# Reviewing a nanobody against a BTB domain

An arginine in a target loop stood out beside a largely hydrophobic, helical patch. The site belonged to a potassium channel tetramerisation-type BTB domain-containing protein from Amniota, and the binder was a nanobody. All structures and binding changes here were computational predictions, not laboratory observations.

Target sequence: GPVTLNVGGTVYATTLETLTRFPDSMLGAMFRGRPLPPPDPLGRFFIDRDGKAFRYVLNFLRFGRLDLP

Starting nanobody: QVQLVESGGGLVQAGDSLRVSCAGSGFTSRIILIGWFRQAPGKEREFVASILLGFLELYADSVRGRFTISRDNAESMMYLQMNSLKPEDTAVYYCAALGESSSGVVSFGDYDYWGQGTQVTVSS

Predicted structure:
């Protein structure tokens, strides 16, 4: 099912499969096989990082390429 | 002016560990990718490891599980910890960075800035 993230105040919807595509990465390890961080009351997982930059990361995880504005 | 300066290379024996460092300065825009490449004698430069926007650490298959890339933003430093070194890891290791000033679709290997390299030699 979908996973909702709050990255520095920007909300993203994705999947665990997308987030763990590179399991050796810090992001992949955060969501793979370990206790997930506690979500907020709306069920969103908070990541204290630049939310605007995260859209490029998701694009890369989904499609394997960078689309810079 | 953007500068990348590698350090920490040297001669080690197979099975040893070594950490190389990259000091960066002069950046005027956000760094999209920063990472390591290497070039062995008679071979083309090849990707080793990188960090995408501080979220993803990516590794070449040949080094996965042995090498660890990390970054210290407070000191503008990037590190490559190389464990279980093999003679085939012998190469000049280059630090490279891609800035956000470019636009459009950018190839993952298109880096704007390169260091001078640091030699790593692994003897059997």
């Amino acid at each position: 099912g979908p996973v909702t993230l709050n990255v520095g105040g920007t909300v993203y919807a994705t999947t665990l499969e997308t987030l763990t595509r590179f399991p050796d990465s810090m992001l992949g390890a955060m969501f793979r096989g370990r206790p997930l961080p506690p979500p907020d009351p709306l069920g969103r997982f908070f990541i204290d990082r630049d939310g605007k930059a995260f859209r490029y990361v998701l694009n890369f995880l989904r499609f394997g390429r960078l689309d810079l504005p | 002016q953007v500068q990348l300066v590698e350090s920490g290379g040297g001669l080690v024996q197979a099975g040893d560990s070594l950490r190389v460092s990259c000091a960066g300065s002069g950046f005027t825009s956000r760094i999209i990718l920063i990472g390591w490449f290497r070039q062995a004698p008679g071979k083309e430069r090849e990707f080793v490891a990188s960090i995408l926007l501080g979220f993803l650490e990516l590794y070449a298959d040949s080094v996965r599980g042995r090498f660890t890339i990390s970054r210290d933003n407070a000191e503008s430093m990037m590190y490559l910890q190389m464990n279980s070194l093999k003679p085939e890891d012998t190469a000049v290791y280059y630090c490279a960075a891609l800035g956000e000033s470019s636009s459009g679709v950018v190839s993952f290997g298109d880096y704007d800035y390169w260091g001078q390299g640091t030699q790593v030699t692994v003897s059997s």

Numbering ran sequentially along each chain, not by an antibody scheme. At the start, the nanobody's CDR2 loop met that arginine, Arg49, and covered the patch, while CDR3 paired with the backbone of target Leu66 and Leu68.

## 1. p.Phe55Gly/p.Leu56Val

Binder Phe55 had rested against target Val7, Arg49, Phe54 and Val57, and binder Leu56 against target Ser25, Leu27, Val57, Phe60 and Leu61. The modelled interface deteriorated sharply. No reliable pose emerged, probably because the smaller residues left hydrophobic surface uncovered.

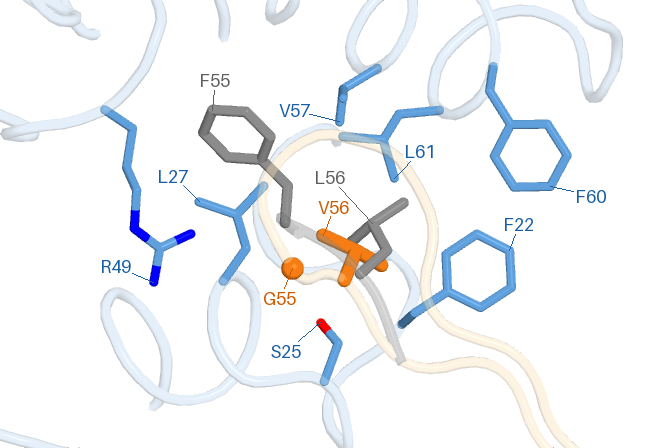
The changes p.Phe55Gly/p.Leu56Val overlaid on the earlier pose near target Leu27, Arg49 and Val57, with old side chains gray, new ones orange and target residues blue. Throughout, dashed lines are the polar contacts of just the one model drawn; a bond that most other predictions lack is treated as absent in the text.

## 2. p.Arg30Ser/p.Gly104Ser

Binder Arg30 had formed a salt bridge with target Asp50, and binder Gly104 a backbone hydrogen bond with target Leu68. The pair was predicted to be harmful. Placement became uncertain; either the lost charge or reduced backbone freedom could have been responsible.

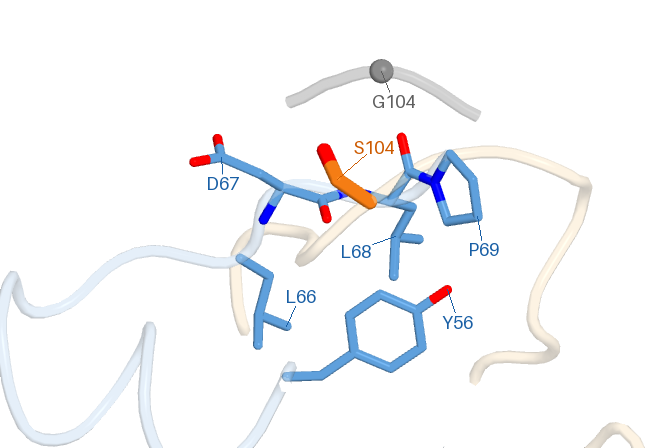
The change p.Gly104Ser on the earlier pose, near target Leu66 and Leu68.

## 3. p.Phe55Gly/p.Glu57Thr

This round removed the binder's ring beside target Phe54 and replaced binder Glu57, which had touched target Ser25 and hydrogen-bonded to the Met26 backbone. The modelled interaction got much weaker. No dependable pose remained, and the parallel with round 1 pointed toward the missing ring.

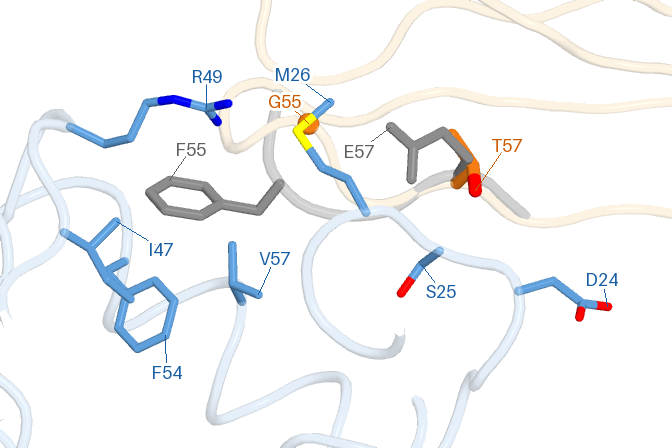
The changes p.Phe55Gly/p.Glu57Thr on the earlier pose, near target Met26 and Phe54.

## 4. p.Leu53Ile/p.Phe108Leu

Binder Leu53 had lain along target Ala53, Tyr56 and Val57, and binder Phe108 against target Phe60. The modelled interface deteriorated. Its geometry was unresolved, but altered branching or lost aromatic contact may have loosened the fit against this helix.

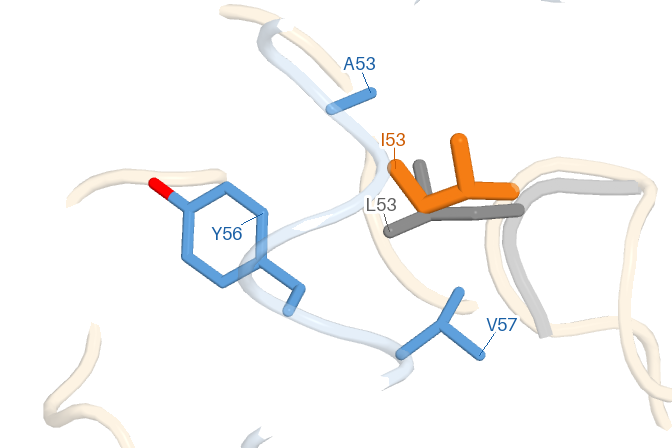
The change p.Leu53Ile with target Ala53, Tyr56 and Val57.

## 5. p.Glu100Arg/p.Asp110Glu

In the binder's CDR3, Glu100 had grazed target Tyr56, while Asp110 had no lasting partner. The changes were predicted to be helpful and entered the working design.

Neither new residue held a steady contact. Elsewhere, binder Phe55, Tyr59 and Ser103 gained contact with target Asp50, Asp24 and Pro69, respectively, while binder Leu52 left target Val57 and binder Leu53 left target Ala53. The benefit may have been indirect, through charge or loop shape.

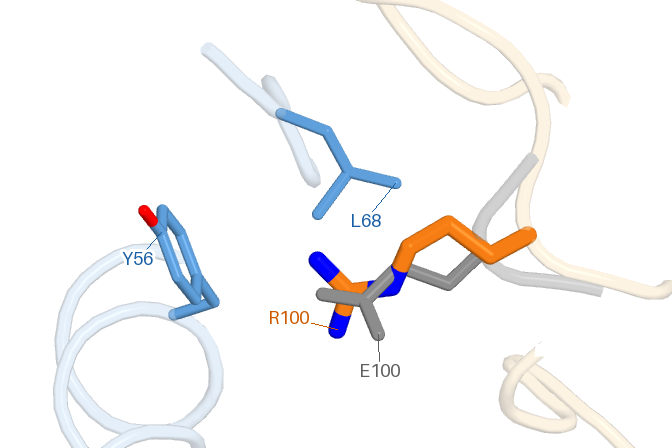
The change p.Glu100Arg with target Tyr56 and Leu68.

## 6. p.Gly54Tyr/p.Ser102Leu

The backbone of binder Gly54 had hydrogen-bonded to target Arg49; binder Ser102 had no regular contact. Against the new working design, the modelled interaction got far weaker. The nanobody could not be placed reliably, perhaps because tyrosine crowded the arginine.

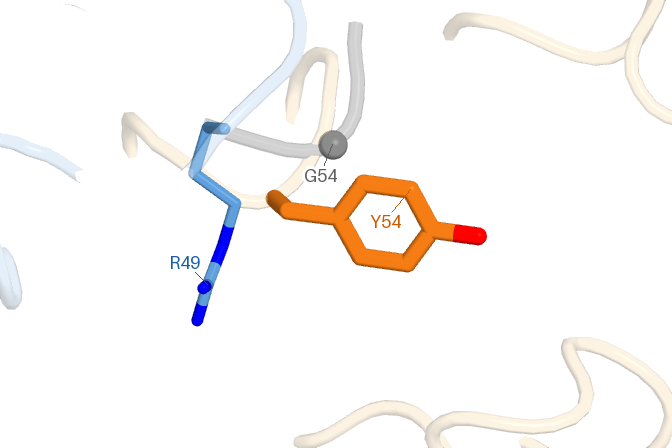
The change p.Gly54Tyr beside target Arg49.

## 7. p.Gly54Tyr/p.Leu58Val

The same tyrosine beside target Arg49 came with a shortening of binder Leu58, which had leaned on target Phe22. This combination was predicted to be very harmful. No clear pose resulted, and suspicion again fell on tyrosine, although it was never tested alone.

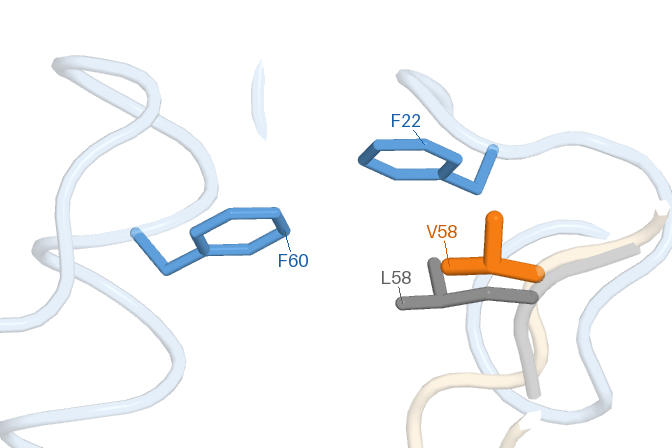
The change p.Leu58Val on the earlier pose, near target Phe22 and Phe60.

## 8. p.Gly54Glu/p.Leu56Tyr

Binder Gly54 had bonded to target Arg49, and binder Leu56 by now lay against target Phe22, Phe60 and Leu61. The modelled interface deteriorated severely. No trustworthy pose supported a glutamate–arginine pairing, and either larger side chain may have fitted poorly.

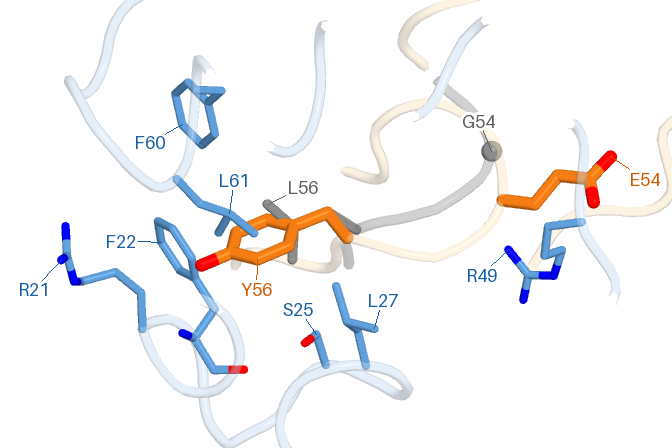
The changes p.Gly54Glu/p.Leu56Tyr on the earlier pose, near target Arg49, Phe60 and Leu61.

## 9. p.Phe55Asp/p.Gly104Ser

Binder Phe55 had nestled among target Val7, Arg49, Asp50, Ala53, Phe54 and Val57, while binder Gly104 paired with the backbone of target Leu68. A much weaker modelled interaction followed. The pose was uncertain, but burying a carboxylate among hydrophobic residues, near another aspartate, was probably costly.

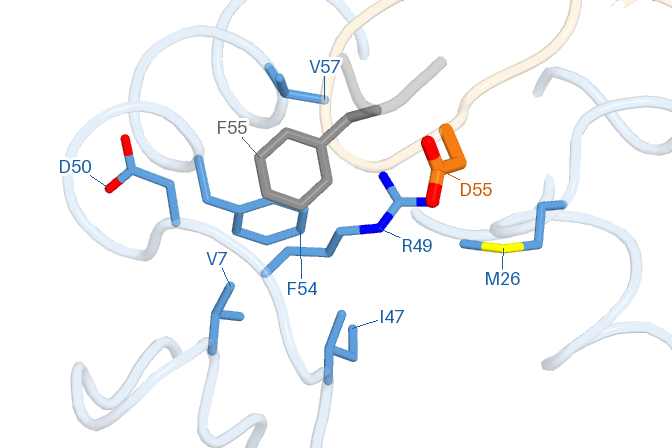
The change p.Phe55Asp on the earlier pose, near target Val7, Asp50 and Phe54.

## 10. p.Leu56Val/p.Leu58His

Both binder leucines had touched target Phe22, with the first also reaching target Phe60 and Leu61. Replacing them was predicted to be strongly harmful. No settled pose appeared; shorter valine and more polar histidine plausibly covered this greasy surface less well.

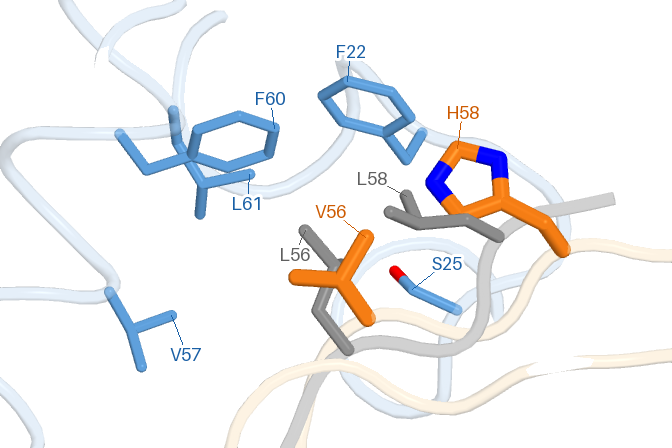
The changes p.Leu56Val/p.Leu58His with target Phe22, Phe60 and Leu61.

## 11. p.Gly54Asn/p.Phe55Trp

Binder Gly54 had supplied the backbone bond to target Arg49, and binder Phe55 had occupied the pocket around target Val7 and Phe54. The modelled interface improved, and both changes were carried forward.

The pose shifted. Binder Asn54 made no steady contact, but Trp55 took over the backbone bond to target Arg49, hydrogen-bonded to the backbone of target Asp50 and extended its packing to target Met26, Leu27 and Ile47. Binder Leu56 traded target Phe22 for Ser25 and Leu27, and binder Arg30 lost its salt bridge. The larger indole probably filled the pocket better, though asparagine's share could not be separated.

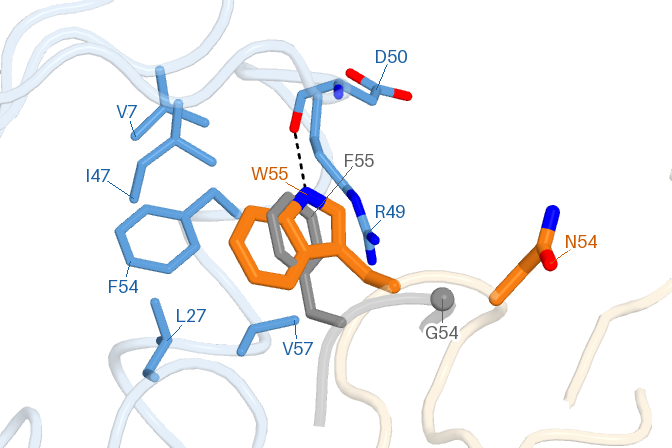
The changes p.Gly54Asn/p.Phe55Trp with target Leu27, Ile47, Arg49 and Asp50.

## 12. p.Leu56Met/p.Ser101Arg

Binder Leu56 had contacted target Ser25, Leu27 and Val57, whereas binder Ser101 lacked a steady partner. The modelled interaction got stronger, making this the working design.

Binder Met56 kept those contacts and added target Leu61. Binder Arg101 found no lasting partner, and binder Arg64 lost a salt bridge with target Asp24. Flexible, unbranched methionine may have fitted where valine and tyrosine had not, although the pose had since moved and the added charge could also have mattered.

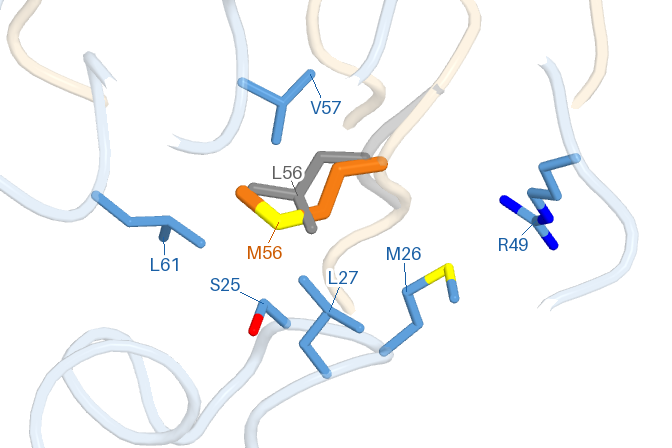
The change p.Leu56Met with target Leu27, Val57 and Leu61.

## 13. p.Ser103Gln/p.Phe108Gly

Binder Ser103 had brushed target Arg65, and binder Phe108 had covered target Phe22 and Phe60. The modelled interface deteriorated greatly. No convincing pose was found, probably because glycine left those aromatic rings exposed.

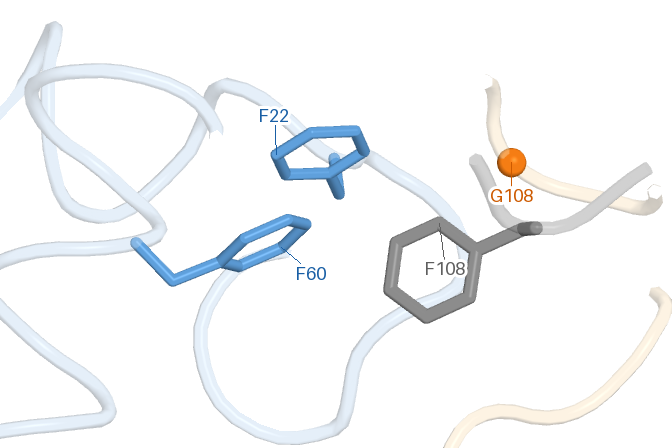
The change p.Phe108Gly on the earlier pose, near target Phe22 and Phe60.

## 14. p.Tyr59Phe/p.Gly104Asp

Binder Tyr59 and Gly104 had made backbone hydrogen bonds with target Asp24 and Leu66, respectively. The changes were predicted to be very harmful. Binder Phe59 kept its bond, but Asp104 lost the pairing and only skimmed target Gly64 and Arg65, suggesting that this stretch of CDR3 favored glycine.

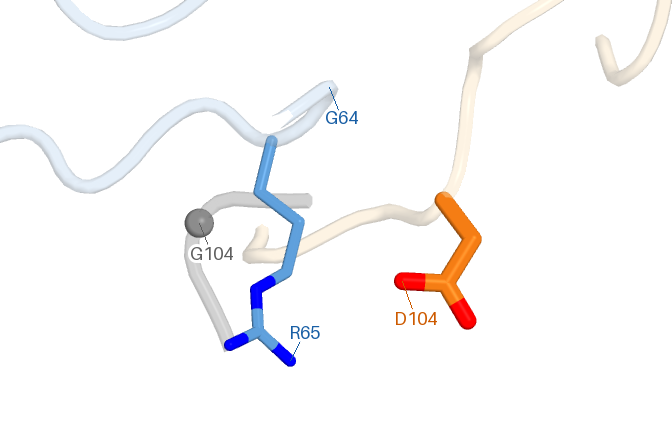
The change p.Gly104Asp near target Gly64 and Arg65, with the old binder laid onto the new pose.

## 15. p.Leu53Ile/p.Val105Leu

Binder Leu53 had rested on target Leu66 and Leu68, while binder Val105 lightly touched target Gly64 and Arg65. The modelled interaction became far weaker. Those contacts persisted and isoleucine even added target Val57, so the contacts did not explain the result.

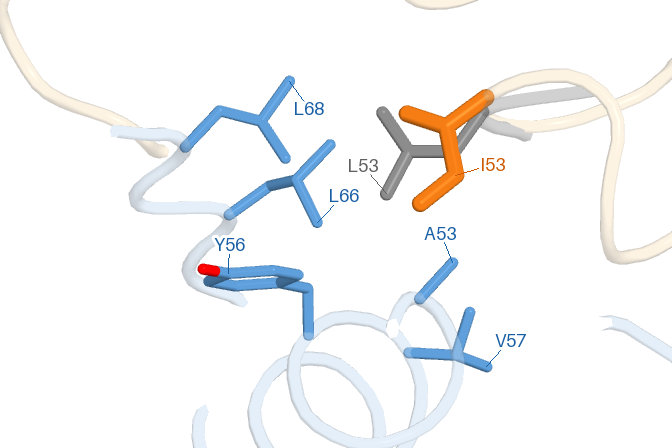
The change p.Leu53Ile with target Val57, Leu66 and Leu68.

## 16. p.Leu52His/p.Leu58Phe

Binder Leu52 had met target Phe60, and binder Leu58 had lain over target Asp24 and Ser25. A large deterioration of the modelled interface followed. The pose was indeterminate; histidine's polarity or phenylalanine's bulk may have disturbed CDR2.

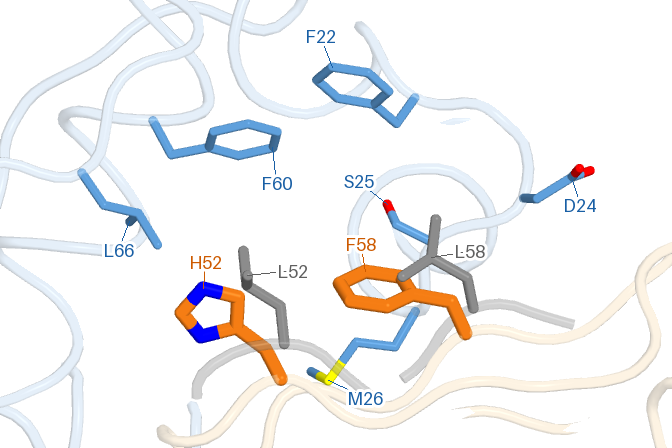
The changes p.Leu52His/p.Leu58Phe on the earlier pose, near target Asp24, Ser25 and Phe60.

## The resulting design and the target's preferences

The best design came from round 12 and carried p.Gly54Asn/p.Phe55Trp/p.Leu56Met/p.Glu100Arg/p.Ser101Arg/p.Asp110Glu. Its interface was confidently modelled and greatly improved over the start.

Final nanobody: QVQLVESGGGLVQAGDSLRVSCAGSGFTSRIILIGWFRQAPGKEREFVASILLNWMELYADSVRGRFTISRDNAESMMYLQMNSLKPEDTAVYYCAALGRRSSGVVSFGEYDYWGQGTQVTVSS

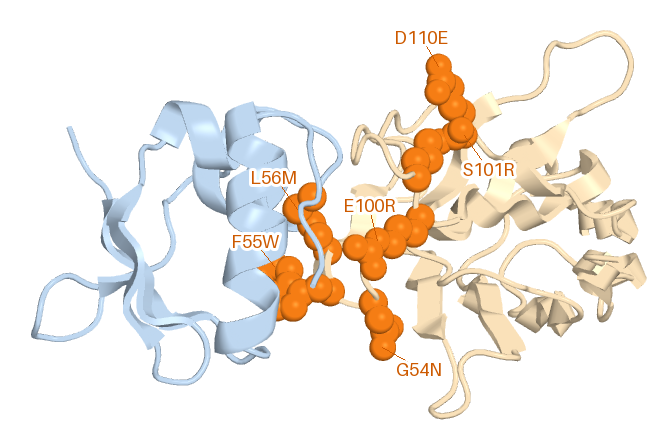
The whole final complex, with the target pale blue, the binder pale orange and side chains differing from the start as orange spheres.

The predictions favored a hydrophobic CDR2, with a large aromatic at binder position 55, best seen as tryptophan beside target Arg49, and flexible methionine at binder position 56 reaching target Leu27, Val57 and Leu61. Binder leucines 52, 53 and 58 supplied surrounding packing. Binder Glu57 finished with a salt bridge to target Arg49 and a backbone bond to target Met26.

In CDR3, the predictions favored aromatic Phe108 against target Phe22 and Phe60, with binder Gly104 and Val106 pairing with the backbone of target Leu66 and Gly64. Binder Arg100 ultimately hydrogen-bonded to the backbone of target Leu68 and Pro69.

Disfavored binders carried glycine or aspartate at 55, valine or tyrosine at 56, tyrosine or glutamate at 54, serine or aspartate at 104, smaller residues at 108, or replacements for leucines 52, 53 and 58. Because every round paired two changes, each single-position preference remained an inference.